Mutating a minibinder against a bacterial DUF6036 protein

The target is a bacterial DUF6036 domain-containing protein, possibly just one domain of it. Its site is mostly helical and mixes small, aromatic and charged residues.

Target sequence: MRRVHLEHIIRAAAGVTGDNEIVVIGSQAILAQVPDPPEELTVSMEADVFPKNLLEMADAIDGALGEFSPFHDEFGYYASTVGPETAVAPEGWMQRLVPLRNENTGDAIGWCLELHDLILAKLAAGRDKDLRYCETAARTGLVDTAKLRTRIPLMTPERADLGRLYGYVERLESLRLKGPLLRGPGL

Starting binder, 65 residues: MSREERRERFKERVRELIAFLRKSGEMSGKFDLDLYAAFTRALFEEIPIEPEEAAEIWREVKAEL

Folding the sequences together gives this model.
Amino acid sequence: MRRVHLEHIIRAAAGVTGDNEIVVIGSQAILAQVPDPPEELTVSMEADVFPKNLLEMADAIDGALGEFSPFHDEFGYYASTVGPETAVAPEGWMQRLVPLRNENTGDAIGWCLELHDLILAKLAAGRDKDLRYCETAARTGLVDTAKLRTRIPLMTPERADLGRLYGYVERLESLRLKGPLLRGPGL
Amino acid sequence: MSREERRERFKERVRELIAFLRKSGEMSGKFDLDLYAAFTRALFEEIPIEPEEAAEIWREVKAEL
Repeated sequence: MRRVHLEHIIRAAAGVTGDNEIVVIGSQAILAQVPDPPEELTVSMEADVFPKNLLEMADAIDGALGEFSPFHDEFGYYASTVGPETAVAPEGWMQRLVPLRNENTGDAIGWCLELHDLILAKLAAGRDKDLRYCETAARTGLVDTAKLRTRIPLMTPERADLGRLYGYVERLESLRLKGPLLRGPGL
Repeated sequence: MSREERRERFKERVRELIAFLRKSGEMSGKFDLDLYAAFTRALFEEIPIEPEEAAEIWREVKAEL
């Protein structure tokens, strides 16, 4: 999805929940910080969200804006409700959220997971698609690997293997030392 | 209210919403997001339904058309 699609989801989620503040986690949170990222980082049509203040209304997002909803049928993208406990992100991630607010959000605030917290959450998940996301972000110069290293100790050890995280960050550093990849040859 | 009565009331409200969205779309040429959001907010506040069951009801009503 593109930034305007995320902005539309934020507006819709605010209207459906009555909460003017929508937390955005997962791969599409990048759109608040990098408005036009590499296409490989925009392949998901799902925005992972929850209302910041009215958590009791979270299920309404899945019900009204989720997969197979009338919203999804009309627009081809959708929201998925997640709880704040779903974010396997470094301690303090709530205070680092990046705001997205404009006319397209209907003046609602999207609180988007900061890119380096997002990268660490994906490295902790460790699925092939998550690792490819992180590698593309590093190759295209979007990732400060020193920032990743300072945040690894803030991960929850019960939910994340810190040794494995340091190993992945070392790999991302190696990709960055080879220089940025040219974006065009992906055909 | 029993779970089945709650489900049937929810389904009836969904029929109303889809009919209204269809008529609104015919008049304006676009999906009325603000109407959709306001209606669904009131619906989920009045008749709490699990999201998976709501998705089933959406599909059932869509199949009736």

All structures and outcomes here are predictions, and none rests on a binding measurement. Residues belong to the binder unless marked as the target's. The starting design is the first running best.

1. What does L33V+R41H+F44V do? Predicted binding is far weaker, and no reliable complex emerges. Originally L33 lies against target H8, R11, A12 and F71, R41 against target V16 and G18, and F44 against target A60, G63 and A64. The shorter replacements may fail to reach these surfaces.

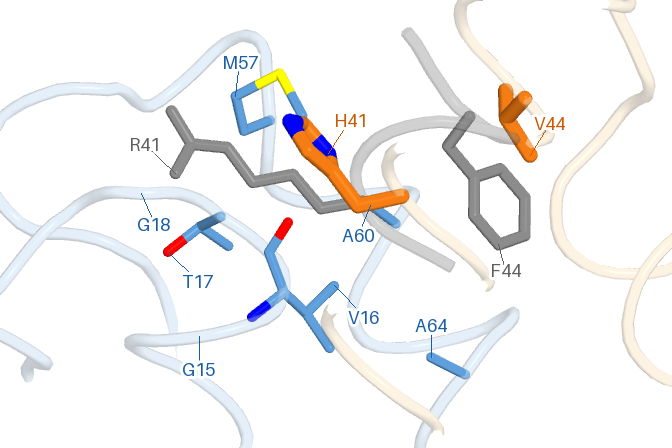
R41H+F44V near target V16, G18, A60 and A64, with old side chains gray, new ones orange and target residues blue. Here and below, any dashes link polar atoms that lie close in one sampled model; the text goes by what most predictions agree on, which may be fewer bonds.

2. How does F31K+Y36E+R41I+R59W fare? It is far inferior by the score, with no dependable placement. F31 normally touches target E74 and F75, while Y36 meets target P70 and F71 and hydrogen-bonds to the target's A64 backbone. Replacing both rings with charges plausibly spoils this packing, though R41I and R59W, the latter near target F68, may contribute.

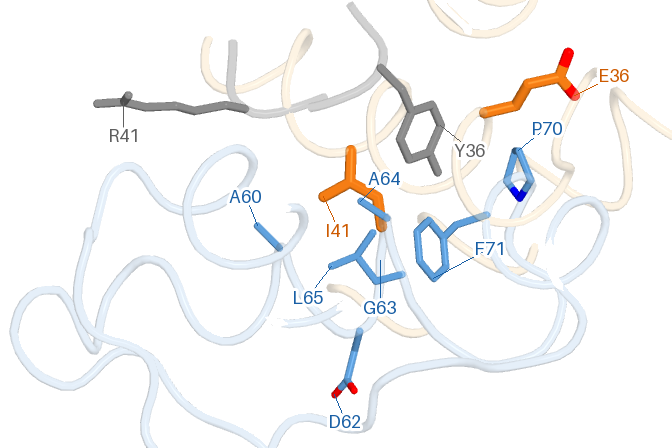
Y36E+R41I, overlaid on the earlier pose, near target A64, P70 and F71.

3. What follows from F31Q+D34E? Predicted affinity falls sharply, leaving the pose uncertain. Glutamine removes the ring beside target F75, whereas glutamate retains the charge that pairs D34 with target R11. Chemistry makes F31Q the likelier cause.

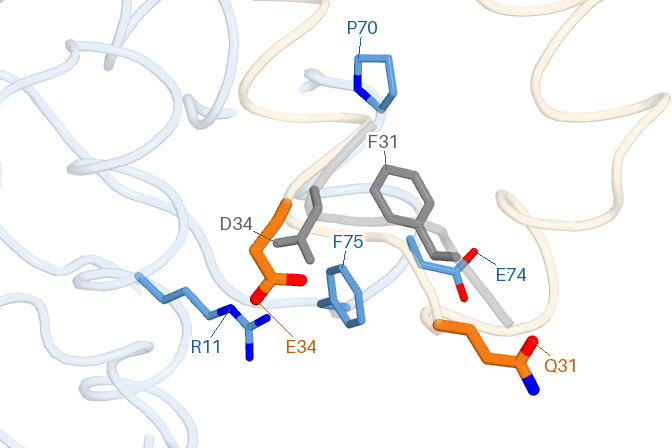
F31Q+D34E, overlaid on the earlier pose, near target R11, E74 and F75.

4. Does F31R+P51Y alter predicted binding? It is greatly reduced, and the binder cannot be placed reliably. The F31 ring is again missing, and tyrosine may crowd the spot where compact P51 meets target D59 and D62.

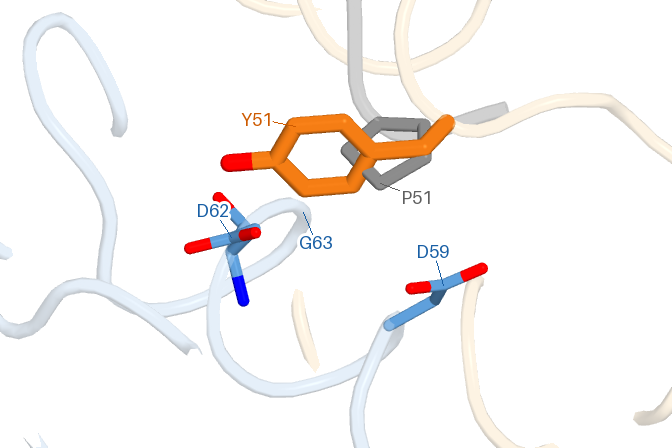
P51Y, overlaid on the earlier pose, near target D59, D62 and G63.

5. What is the effect of D34A+A37I+E50V? It is predicted to be very harmful, with no trustworthy pose. Alanine cannot keep the salt bridge to target R11, and isoleucine may be too bulky against target G15 and V16. Any relief from removing the E50 charge near target D59 is evidently insufficient.

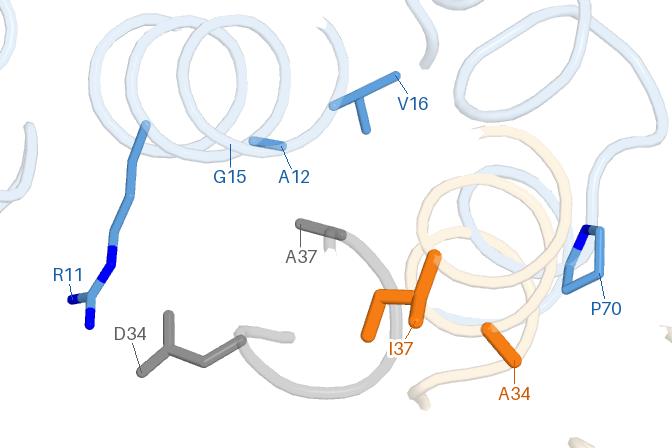
D34A+A37I, overlaid on the earlier pose, near target R11, G15 and V16.

6. How does S2T+G25K+A37V compare? Predicted binding is improved, and this becomes the running best. K25 gives helix 1 a salt bridge to target E74. V37 in helix 2 reaches target A12 as well as G15 and V16, although L33 loses target H8. T2 makes no lasting contact, so the gain probably comes from K25, V37 or both.

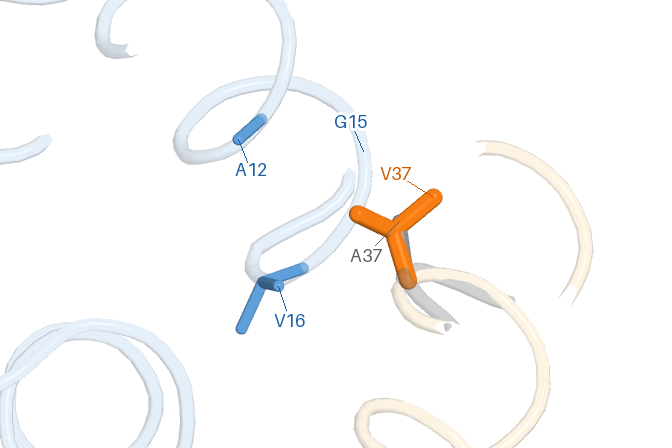
A37V beside target A12, G15 and V16.

7. What happens with F31I+Y36Q? Predicted binding is much weaker, and the arrangement becomes uncertain. Both replacements are uncharged, which suggests that losing the rings against target P70, F71 and F75 is costly even without adding charge.

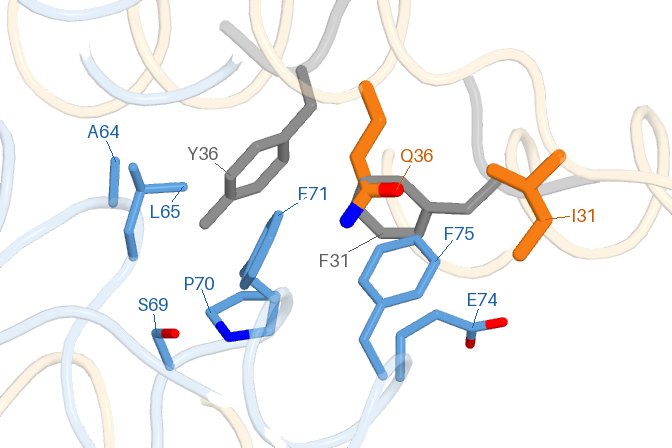
F31I+Y36Q near target A64, P70, F71 and F75.

8. Where does S28N+E45L+E50A+R59Q lead? Predicted affinity rises, and all four mutations are carried forward. L45 offers target M57 a hydrophobic neighbor in place of an acid, and A50 removes a likely repulsion from target D59. Q59 hydrogen-bonds to the backbone of target F68, which R59 only grazes. N28 has no steady contact; any of the other three could explain the gain.

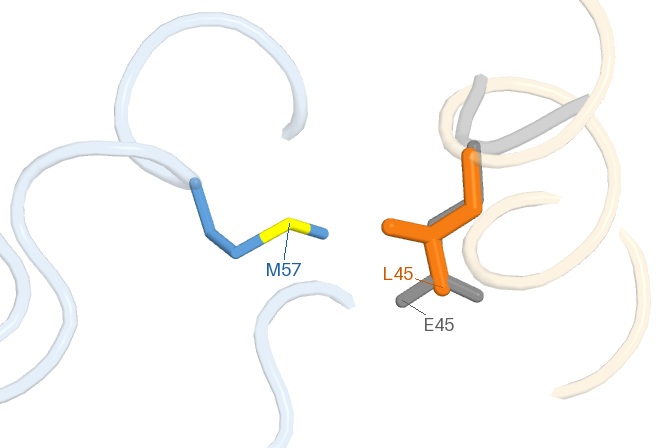
E45L beside target M57.

9. What does D34E+V37A+E52A change? Predicted binding is essentially unchanged, so the running best stays. E34 preserves the salt bridge to target R11, A37 gives up target A12, and position 52 has no stable contact either way. Valine thus appears dispensable at 37, and F31Q looks more clearly responsible for trial 3.

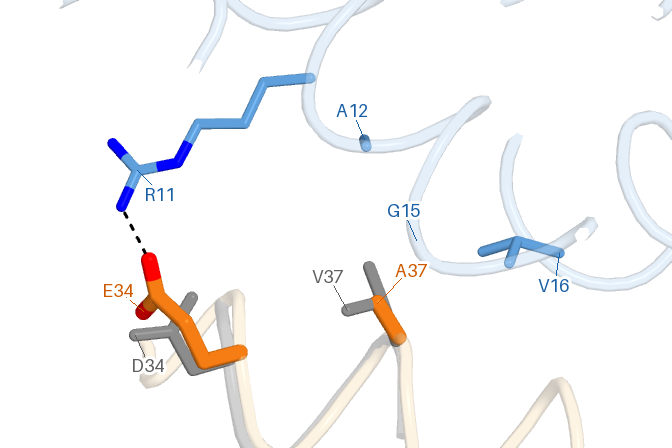
D34E+V37A near target R11, A12, G15 and V16.

10. How does V14A+I18M perform? It is superior by the score and becomes the running best. In helix 1, position 14 has no steady target contact, and M18 only brushes target P70, as I18 does. Elsewhere, K62 now also rests against its salt-bridge partner, target D73. The mutated residues' own contacts do not explain the gain.

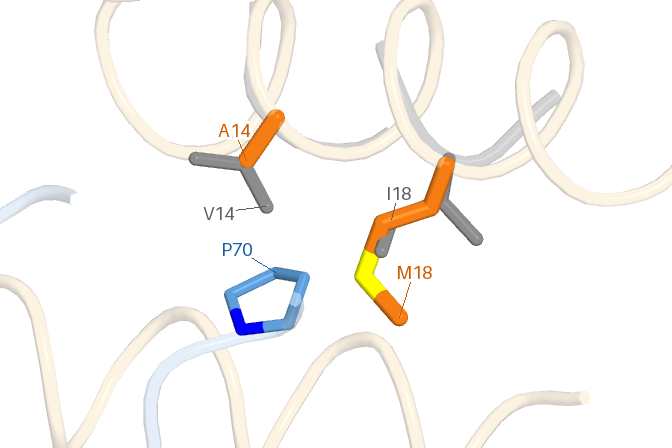
V14A+I18M with target P70.

11. What comes of V37K+T40F+F44A? Predicted affinity falls steeply, with no credible pose. Lysine brings a long, charged chain to target A12, G15 and V16, phenylalanine may overfill the space by target A64, and alanine removes the ring covering target A60, G63 and A64. Each could contribute.

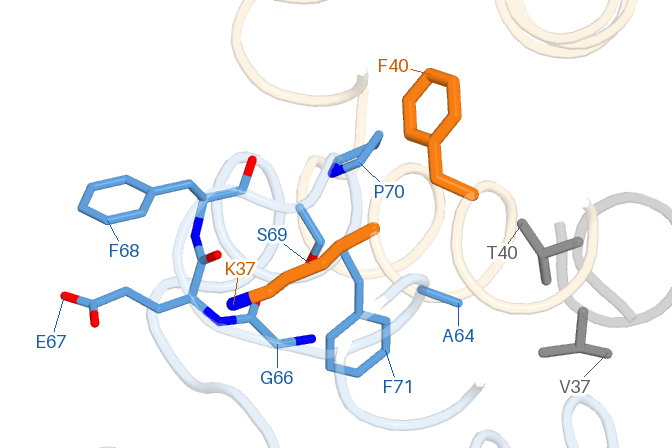
V37K+T40F, overlaid on the earlier pose, with target A64, F68, P70 and F71.

12. How does K25Y+Y36K+F44Q+L45E turn out? It is far inferior by the score, and its placement is unresolved. It removes the charge paired with target E74, replaces the Y36 and F44 rings around target A64 with polar chains, and returns an acid to target M57. These effects cannot be separated.

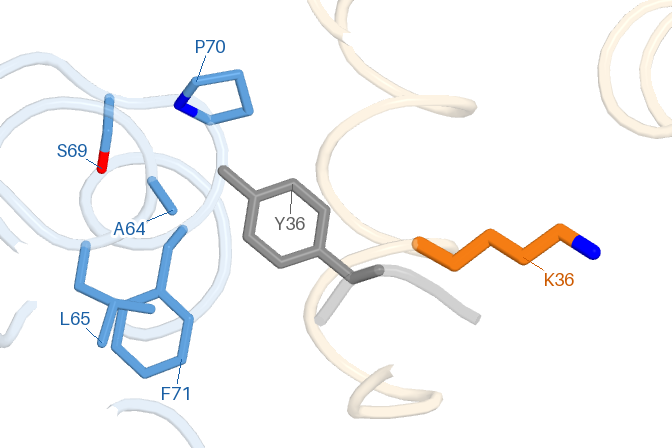
Y36K near target A64, P70 and F71.

13. What results from D34N+R41Q+A55T? It is predicted to be harmless but brings no clear gain and is not kept. N34 trades the salt bridge with target R11 for a hydrogen bond. Q41 retains target V16 but loses target T17 and G18. T55 settles against target F68, while Q59 loses its packing there. Neither charge, at 34 or 41, seems essential in this combination.

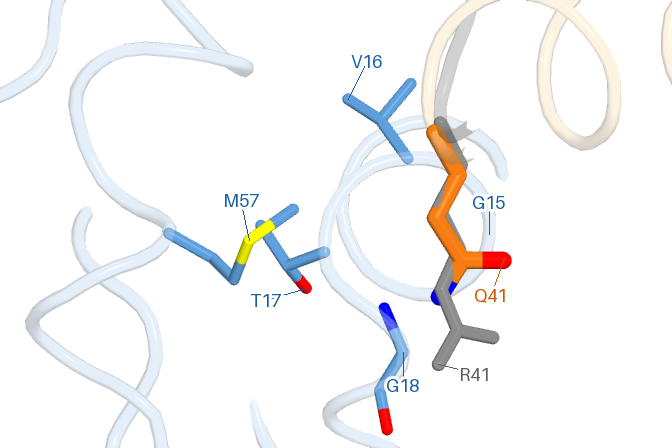
R41Q near target V16, T17 and G18.

14. How does the design respond to L33E+R41K+P51Y+W58Y? Predicted binding is greatly reduced. E33 bonds with target H8 and R11 but abandons target A12 and F71, and D34 loses its salt bridge. Y58 lacks tryptophan's hydrogen bond to the target's G63 backbone, and K41 keeps only target V16. Although Y51 gains a bond to the target's E67 backbone, the new polar contacts apparently cannot repay these losses.

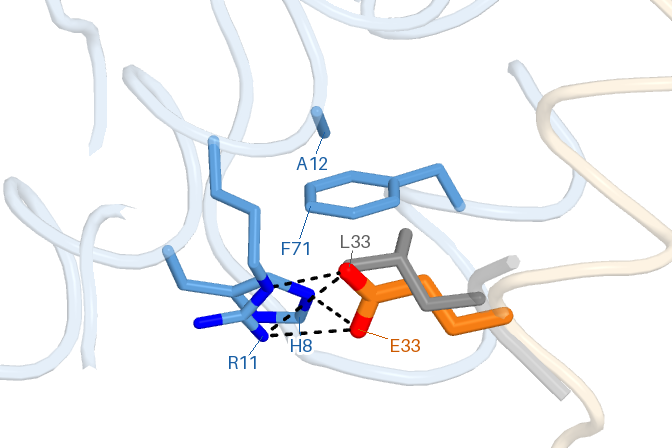
L33E among target H8, R11, A12 and F71.

15. What about R41L+F44W+P51N+K62L? Predicted binding is far weaker. W44 shifts from target G63 and A64 toward target M57 and D59, suggesting that a larger ring fits poorly. L62 forfeits the salt bridge to target D73, L41 reaches only target V16, and Y36 loses target F71. A new hydrogen bond from N51 to target D62 does not appear to compensate.

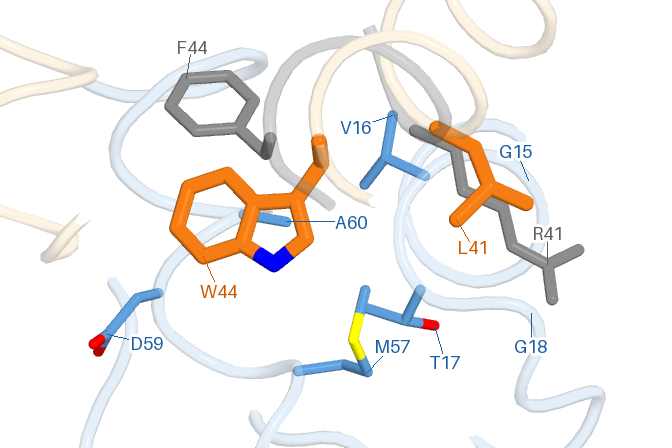
R41L+F44W near target V16, M57, D59 and A60.

16. What does F31L+P51S do to predicted affinity? It falls, and the running best stands. L31 still touches target E74 and F75, and S51 adds hydrogen bonding to target D59, so these contacts give no obvious explanation. Leucine may cover the patch less well than a ring, or proline may better stabilize the start of helix 3.

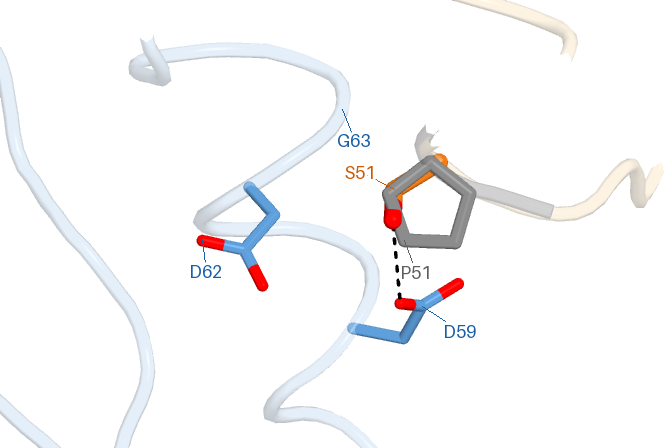
P51S beside target D59, D62 and G63.

The overall best is the design from trial 10, with predicted binding far stronger than at the start. It carries S2T+V14A+I18M+G25K+S28N+A37V+E45L+E50A+R59Q.

Final sequence: MTREERRERFKERARELMAFLRKSKEMNGKFDLDLYVAFTRALFLEIPIAPEEAAEIWQEVKAEL

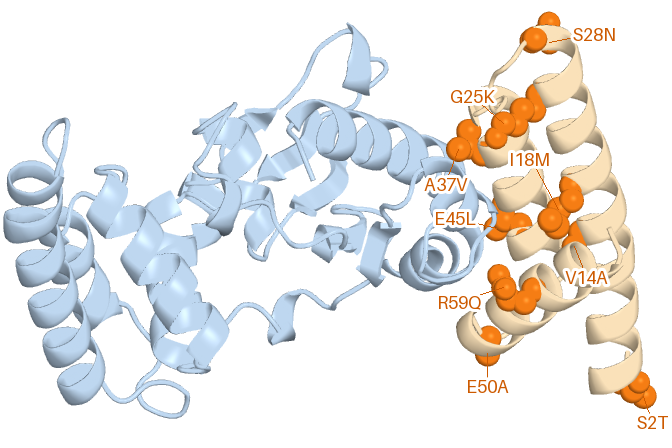
The whole final complex, with the target pale blue, the binder pale orange and side chains that differ from the start as orange spheres.

Because every trial combines mutations, preferences at single positions remain inferences. The predictions favor a hydrophobic, largely aromatic center: F31 against target F75, L33 against target A12 and F71, and Y36, F44 and W58 around target G63, A64 and P70, with Y36 and W58 also bonding to the target's backbone. Small side chains suit the close approaches: alanine or valine at 37, threonine at 40 and proline at 51.

Around this center, they favor lysines at 25 and 62 facing target E74 and D73, leucine at 45, glutamine at 59 and no acid at 50. Position 34 accepts an acid or asparagine facing target R11, and 41 accepts arginine or glutamine. They disfavor stripping or resizing the central rings, placing charge at 33, 36 or 37, and adding much bulk at 37, 40 or 51.